# Side-chain swaps in a nanobody against a VapC family toxin

The site on this type II toxin-antitoxin system VapC family toxin posed a mixed chemical problem. Its helices and loops presented hydrophobic side chains among charged groups, amides and backbone atoms, so a binder had to cover oily surface without burying polar groups unpaired. All structures and binding effects described here were computed, and none was measured.

Target sequence: MKKLYVDTNVFLRFLLQDNIKQAKVAEKNFILAKDEKVKIVIVSEVIPELVYVLSGVYKLSRVNIAKYIENIVKTIYLNVEQRDVWIKVMSIYPQVNFDVVDIFLAVKAKEENGEVLSFDKDFEKLEKHLSI

Starting nanobody: QVQLVESGGGLVQAGGSLRLSCAASGYIDSLRFMGWYRQAPGKERELVAGINLLAGRTYYADSVKGRFTISRDNAKNTVYLQMNSLKPEDTAVYYCAALPFSDLLLRYWGQGTQVTVSS

A model of the two together, with the target as the first chain:
Amino acid sequence: MKKLYVDTNVFLRFLLQDNIKQAKVAEKNFILAKDEKVKIVIVSEVIPELVYVLSGVYKLSRVNIAKYIENIVKTIYLNVEQRDVWIKVMSIYPQVNFDVVDIFLAVKAKEENGEVLSFDKDFEKLEKHLSI
Amino acid sequence: QVQLVESGGGLVQAGGSLRLSCAASGYIDSLRFMGWYRQAPGKERELVAGINLLAGRTYYADSVKGRFTISRDNAKNTVYLQMNSLKPEDTAVYYCAALPFSDLLLRYWGQGTQVTVSS
Repeated sequence: MKKLYVDTNVFLRFLLQDNIKQAKVAEKNFILAKDEKVKIVIVSEVIPELVYVLSGVYKLSRVNIAKYIENIVKTIYLNVEQRDVWIKVMSIYPQVNFDVVDIFLAVKAKEENGEVLSFDKDFEKLEKHLSI
Repeated sequence: QVQLVESGGGLVQAGGSLRLSCAASGYIDSLRFMGWYRQAPGKERELVAGINLLAGRTYYADSVKGRFTISRDNAKNTVYLQMNSLKPEDTAVYYCAALPFSDLLLRYWGQGTQVTVSS
């Protein structure tokens, strides 16, 4: 089975529909993945890059960013690295003001029974959200 | 679930204008894109114009650039297609479509409105 590693721009074109030809190519490959004709892999680094572009370039709210990323990471025919961590991160992202990578760090550490070493005194506030 | 209701189609002479409306109702907070497709007899449905509901960016097919304008009202749940300088080639059933966040491949469709441009 053919493996495709999908970059951030594929999701941007598909979400935004701002280049119809490229959005159609993305859709075709998502259909092929749903039909088990290709294997689509999303490496973990694509997720924060997508968050940064949606926030910094397109000025989307944290609520809308979380909705979009959550849709991607919950899509079972996409092979998302660290899917369960990213699902949890996106549930927290709109409720706090922390950077997405900081949220990922805190979630990852908690899931693996580790502790975060940080010089940010506000990190304890983030860890209290994880008990939810 | 989202419902789409088109209006504004009809018969018009070549060179004339029409304005289509598409009102969305139901679970509309989940929408990321709305657009207009058209389908002439014996042809595939094609995207004519669209608007991203998150970023406000618009798209136009080359065949309608400069003649058609998509817009939305301040309520964010209705989009319009202003069609100017209409040609007989624009004759088709025009469909409103909406794309939700909740499923990458899901699309909601309206029932369609006929646009007929006489020469």

Residues were numbered sequentially along each chain, not by an antibody scheme. Each trial made swaps in the working design, the best nanobody up to that point.

## 1. L104Y and L105A

In the binder's CDR3, Leu104 lay against target Phe14, Asn71 and Thr75, and Leu105 against Phe30, Ile31 and Lys34. After L104Y and L105A, the binder was predicted to hold the target far more loosely than the working design did. No reliable pose emerged, and the pair was dropped. Enlarging one leucine while truncating the other may have spoiled their fit to this largely hydrophobic patch.

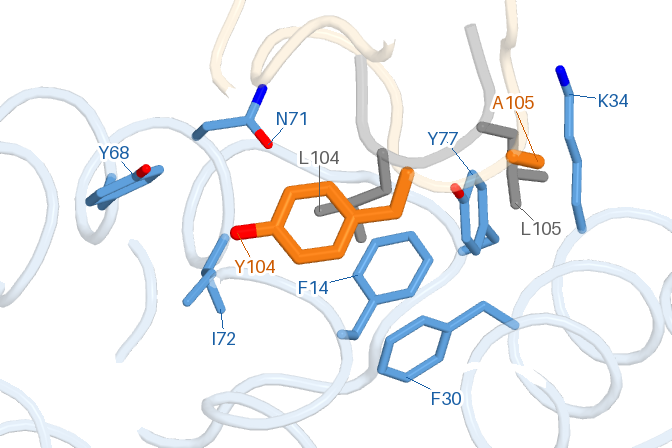
L104Y and L105A near target Phe14, Phe30 and Lys34, with old side chains gray, new ones orange and target residues blue. The close-ups each come from a single predicted structure, whose polar contacts are dashed; only those that persist from model to model count as bonds in the text.

## 2. Y59F, F101Y and L104G

Binder Tyr59 in CDR2 rested on target Ile20. In CDR3, Phe101 contacted Lys67 and Tyr68 and made a backbone hydrogen bond to Asn71, while Leu104 covered Phe14. Next to the working design, the triple variant was predicted to bind far worse. It could not be placed confidently and was discarded. Removing the leucine side chain was a plausible cause, although the two hydroxyl changes could have contributed.

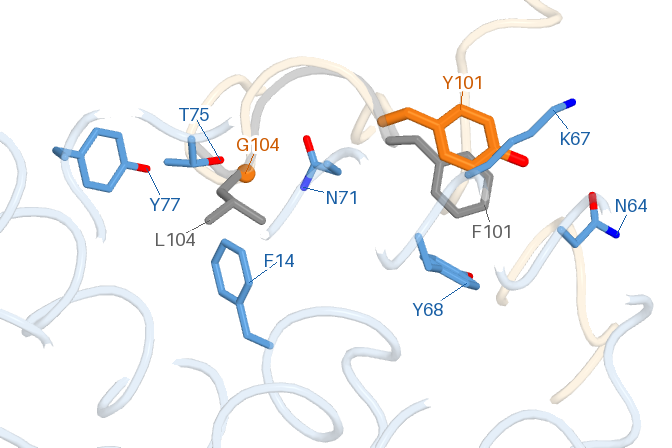
F101Y and L104G near target Phe14, Lys67, Tyr68 and Asn71.

## 3. L54G and S102T

Binder Leu54 in CDR2 packed against target Asn64, and Ser102 in CDR3 only grazed Asn71. Compared with the working design, modelled binding was about equivalent, and neither swap was kept. Gly54 brushed Leu60, Asn64 and Tyr68, Thr102 remained peripheral, and binder Asn52 gained a hydrogen bond to Tyr68. Either the leucine contributed little or the new bond offset its loss.

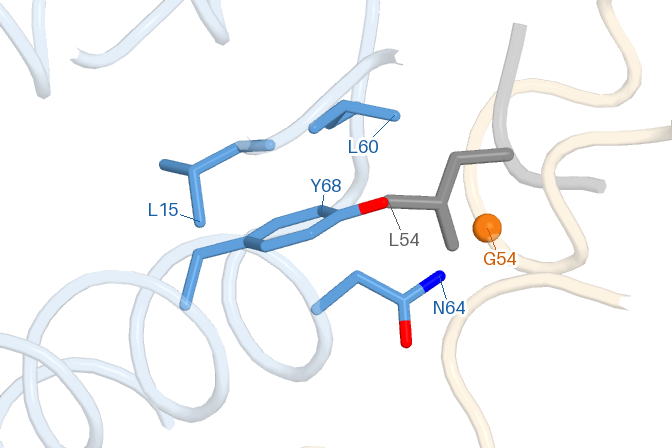
L54G near target Leu60, Asn64 and Tyr68.

## 4. R32L, D103Q and L104H

Binder Arg32 in CDR1 hydrogen-bonded to the backbone of target Phe14 and Leu15. Asp103 in CDR3 skimmed Asn71, and Leu104 packed on Phe14, Asn71 and Thr75. The three swaps made predicted binding weaker, gave no trustworthy pose and were rejected. Leucine's side chain cannot donate hydrogen bonds, and histidine brought polarity to the Phe14 contact; either might have mattered.

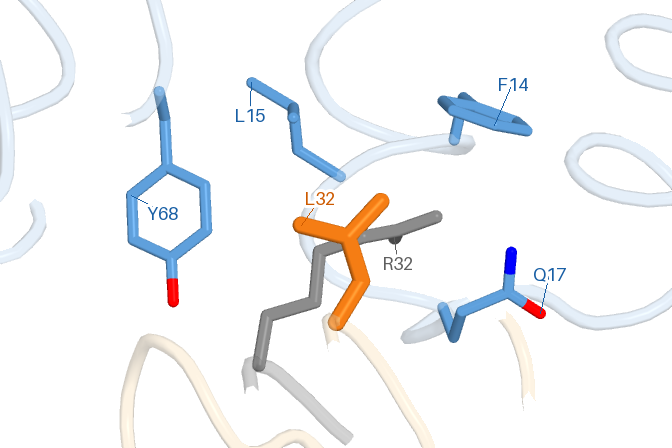
R32L near target Phe14, Leu15 and Gln17.

## 5. L54R and Y59W

These CDR2 swaps replaced Leu54, which touched target Asn64, and Tyr59, which touched Ile20. The computed binding outlook was strongly negative. No dependable pose was found, and the working design stood. Arginine may have been repelled by the nearby target Lys67, or tryptophan may have been too bulky, but neither was tested alone.

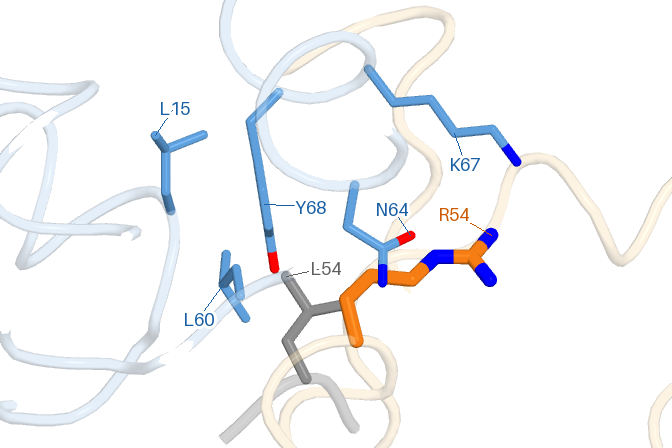
L54R near target Leu60, Asn64 and Lys67.

## 6. L104S

Binder Leu104, seated against target Phe14, Asn71 and Thr75, was changed by itself. For the L104S variant, predicted affinity fell. It lacked a credible pose and was set aside. A small polar side chain presumably could not replace leucine's hydrophobic packing. Together with the tyrosine, glycine and histidine variants, this suggested that both shape and nonpolar character mattered here.

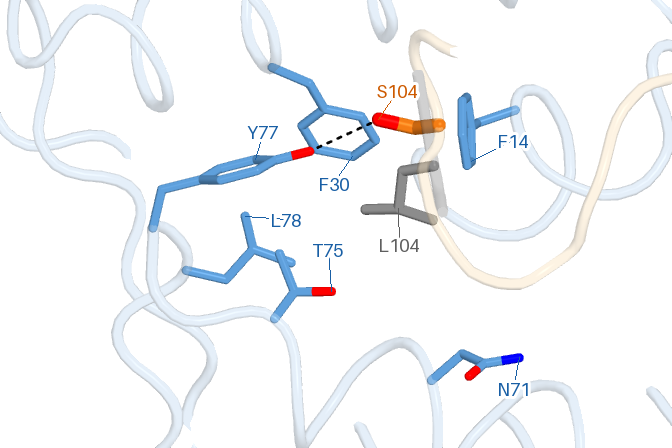
L104S near target Phe14, Asn71 and Thr75.

## 7. F101M and R107K

In CDR3, binder Phe101 lay on target Lys67 and Tyr68 with its backbone bonded to Asn71, and Arg107 formed a salt bridge with Glu27. With F101M and R107K, the binder was expected to hold on more tightly, and this became the working design. Both new residues preserved those contacts, and binder Ser30 gained a hydrogen bond to Lys67. Flexible methionine may have let the loops settle more closely, though its effect could not be separated from lysine's.

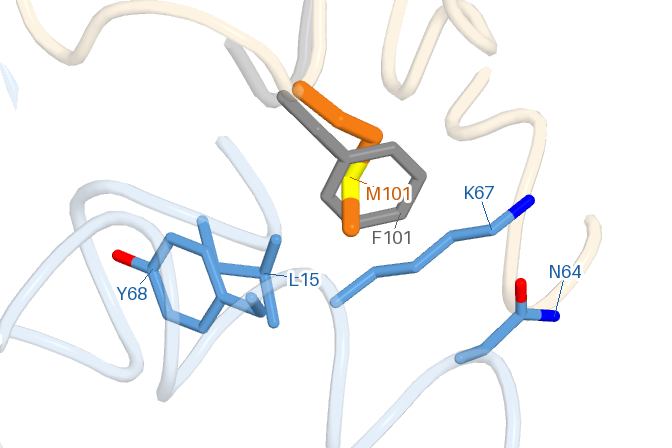
F101M near target Lys67 and Tyr68.

## 8. F33Y

Binder Phe33 in CDR1 packed against target Gln17. Beside the working design, the F33Y variant was predicted to bind worse, and it was not retained. Tyr33 still met Gln17, but the binder lost the Ser30 bond to Lys67, the Asn52 bond to the Leu15 backbone and Leu54's packing on Leu15. Accommodating the hydroxyl may have shifted neighbouring residues in this sequence context.

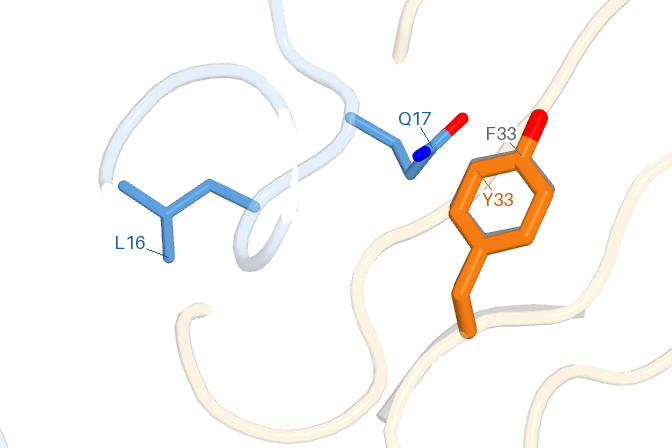
F33Y near target Leu16 and Gln17.

## 9. Y59L

Binder Tyr59 sat on target Ile20. Y59L was roughly equivalent to the working design in computed binding and was not adopted. Leu59 reached both Gln17 and Ile20, while binder Asn52 lost its bond to the Leu15 backbone. An aromatic ring therefore seemed unnecessary at this position.

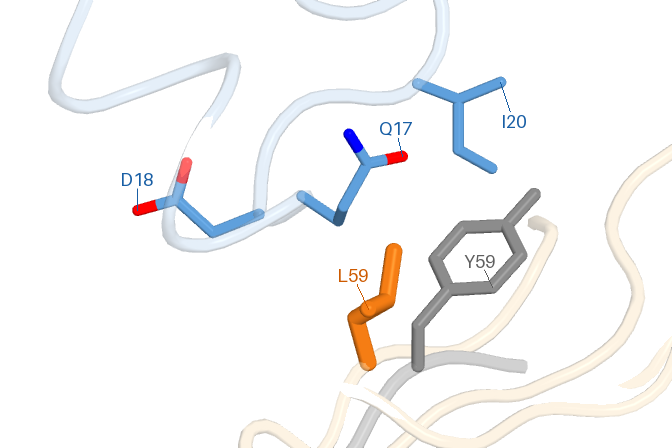
Y59L near target Gln17 and Ile20.

## 10. N52Y

Binder Asn52 in CDR2 hydrogen-bonded to the backbone of target Leu15 and packed on Leu16. N52Y made modelled binding much weaker, left the pose uncertain and was discarded. A compact amide could approach the target's main chain closely, whereas a tyrosine ring probably had no room.

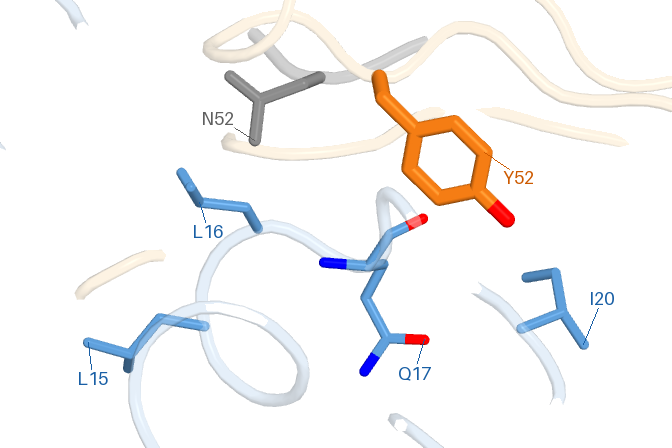
N52Y near target Leu15 and Leu16.

## 11. R57I

Binder Arg57 in CDR2 lay against target Tyr58. The predicted binding outlook for R57I was positive, and the swap entered the working design. Ile57 kept the Tyr58 contact and also touched Asp18. Arginine had formed no salt bridge here, so a branched hydrocarbon may have supplied the packing without the cost of partly burying a charge.

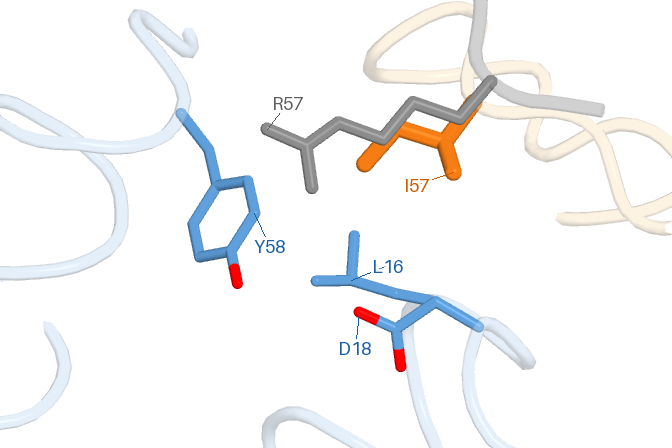
R57I near target Leu16, Asp18 and Tyr58.

## 12. F33Y, L99R and S102I

Binder Phe33 and the CDR3 residue Leu99 both contacted target Gln17, while Ser102 lightly touched Asn71. For this variant, computed affinity fell, and the working design was unchanged. Tyr33 stayed on Gln17, Ile102 remained marginal, and Arg99 formed a salt bridge with Glu27. However, binder Lys107 lost its own bridge to Glu27, Ser30 its bond to Lys67, and Arg32 its bond to the Phe14 backbone. The new ion pair apparently replaced an existing one while other contacts weakened.

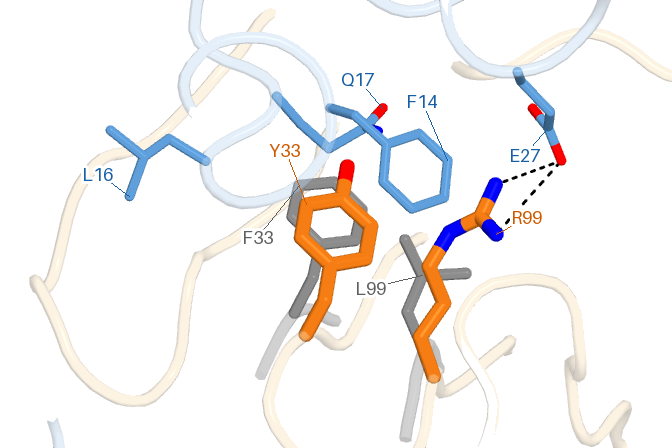
L99R and F33Y near target Gln17 and Glu27.

## 13. N52Y

This swap was repeated with Ile57 present and binder Asn52 still engaging target Leu16 and the Leu15 backbone. After N52Y, the binder was predicted to hold on far more loosely than the working design. Again no convincing pose resulted, and asparagine stayed. The change at position 57 had apparently made no room for the ring.

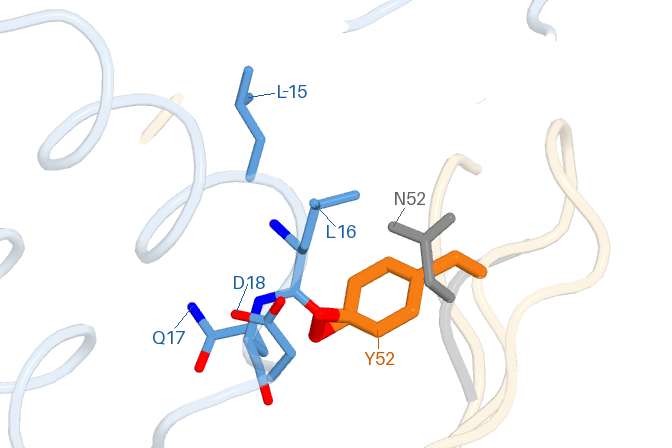
N52Y near target Leu15, Leu16 and Asp18.

## 14. R32H

Binder Arg32 now bonded to the backbone of target Phe14 and packed on Phe14 and Leu15. Next to the working design, R32H was predicted to bind about equally well, and it was not carried forward. His32 packed on Leu15 and bonded to its backbone, while binder Ser30 lost its bond to Lys67. A ring could seemingly stand in for the long cation.

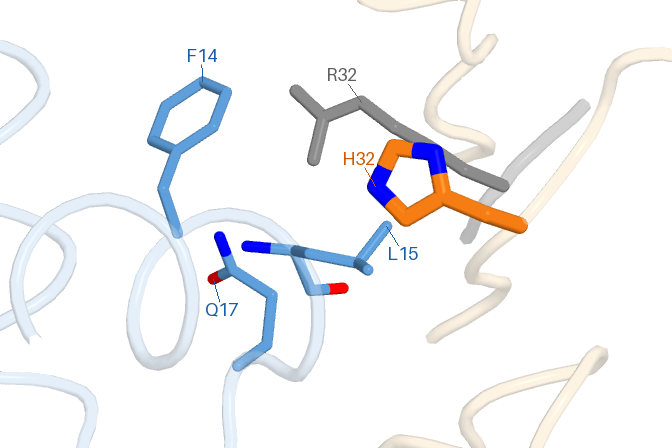
R32H near target Phe14 and Leu15.

## 15. R32Y, F33Y and L99R

Binder Arg32 engaged target Phe14 and Leu15, and Phe33 and Leu99 touched Gln17. Against the working design, modelled binding was stronger, and all three swaps were kept. Tyr32 packed on Leu15 without arginine's backbone bond, Tyr33 contacted Gln17, and Arg99 paired with Glu27.

F33Y and L99R had fared worse in trial 12, alongside Arg32 and Ile102. Removing Arg32 may have relieved crowding or repulsion with Arg99, but the variants also differed at position 102, so no single swap could be credited.

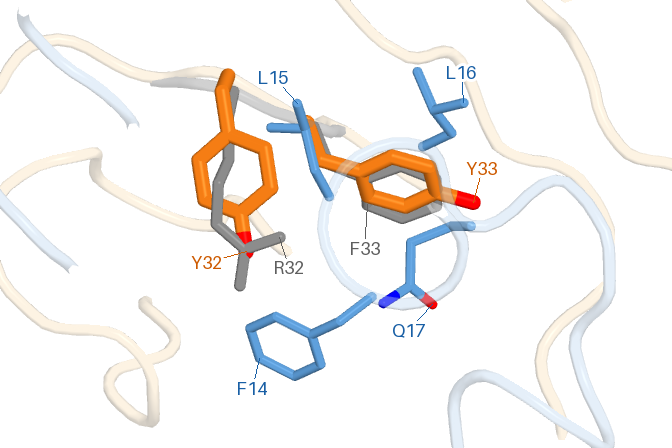
R32Y and F33Y near target Phe14, Leu15 and Gln17.

## 16. Y32W, Y59G and R99L

Binder Tyr32 rested on target Leu15, Tyr59 rested on Ile20, and Arg99 paired with Glu27. The swaps left predicted binding essentially no different and were not adopted. Trp32 covered both Phe14 and Leu15, Gly59 had only glancing contacts, and Leu99 made no persistent one. Binder Ile57 also lost its packing on Leu16. The larger ring may have compensated, or the lost contacts may have been worth little.

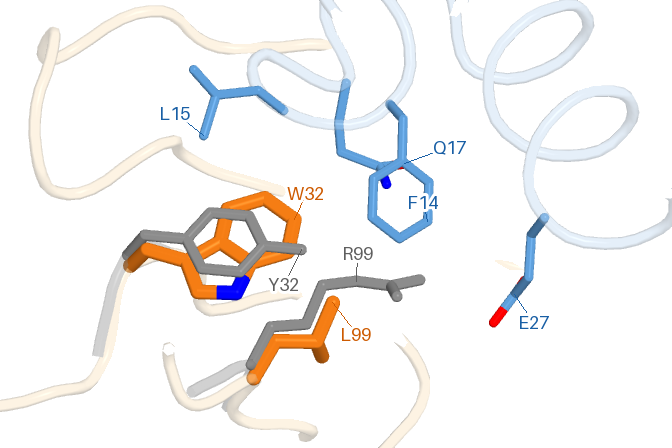
Y32W and R99L near target Phe14, Leu15 and Glu27.

## The final design

The best design was that of trial 15, carrying R32Y, F33Y, R57I, L99R, F101M and R107K. It was predicted to bind far better than the starting nanobody, with a confidently modelled interface.

Final sequence: QVQLVESGGGLVQAGGSLRLSCAASGYIDSLYYMGWYRQAPGKERELVAGINLLAGITYYADSVKGRFTISRDNAKNTVYLQMNSLKPEDTAVYYCAARPMSDLLLKYWGQGTQVTVSS

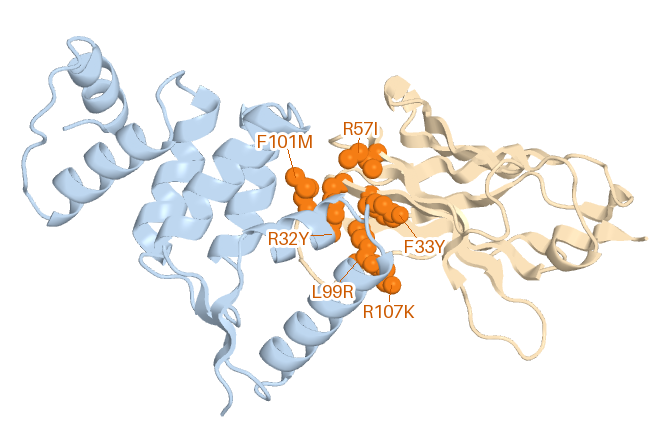
The final complex, with the target pale blue, the binder pale orange and side chains that differ from the start as orange spheres.

## What the predictions favored

The predictions favored leucines at binder positions 104 and 105, covering target Phe14, Thr75, Phe30, Ile31 and Lys34, although only position 104 was tested alone. They also favored compact Asn52 beside the Leu15 backbone and hydrophobic Ile57 against Leu16 and Tyr58.

Other preferences emerged only in combination: Met101 on target Lys67 together with Lys107, and aromatic residues at 32 and 33, on Leu15 and Gln17, together with Arg99 facing Glu27. That salt bridge did not appear essential. Positions 54 and 59 tolerated smaller side chains.

The changes to avoid were tyrosine at 52, replacement of Leu104, the L54R and Y59W pair, and F33Y while Arg32 remained.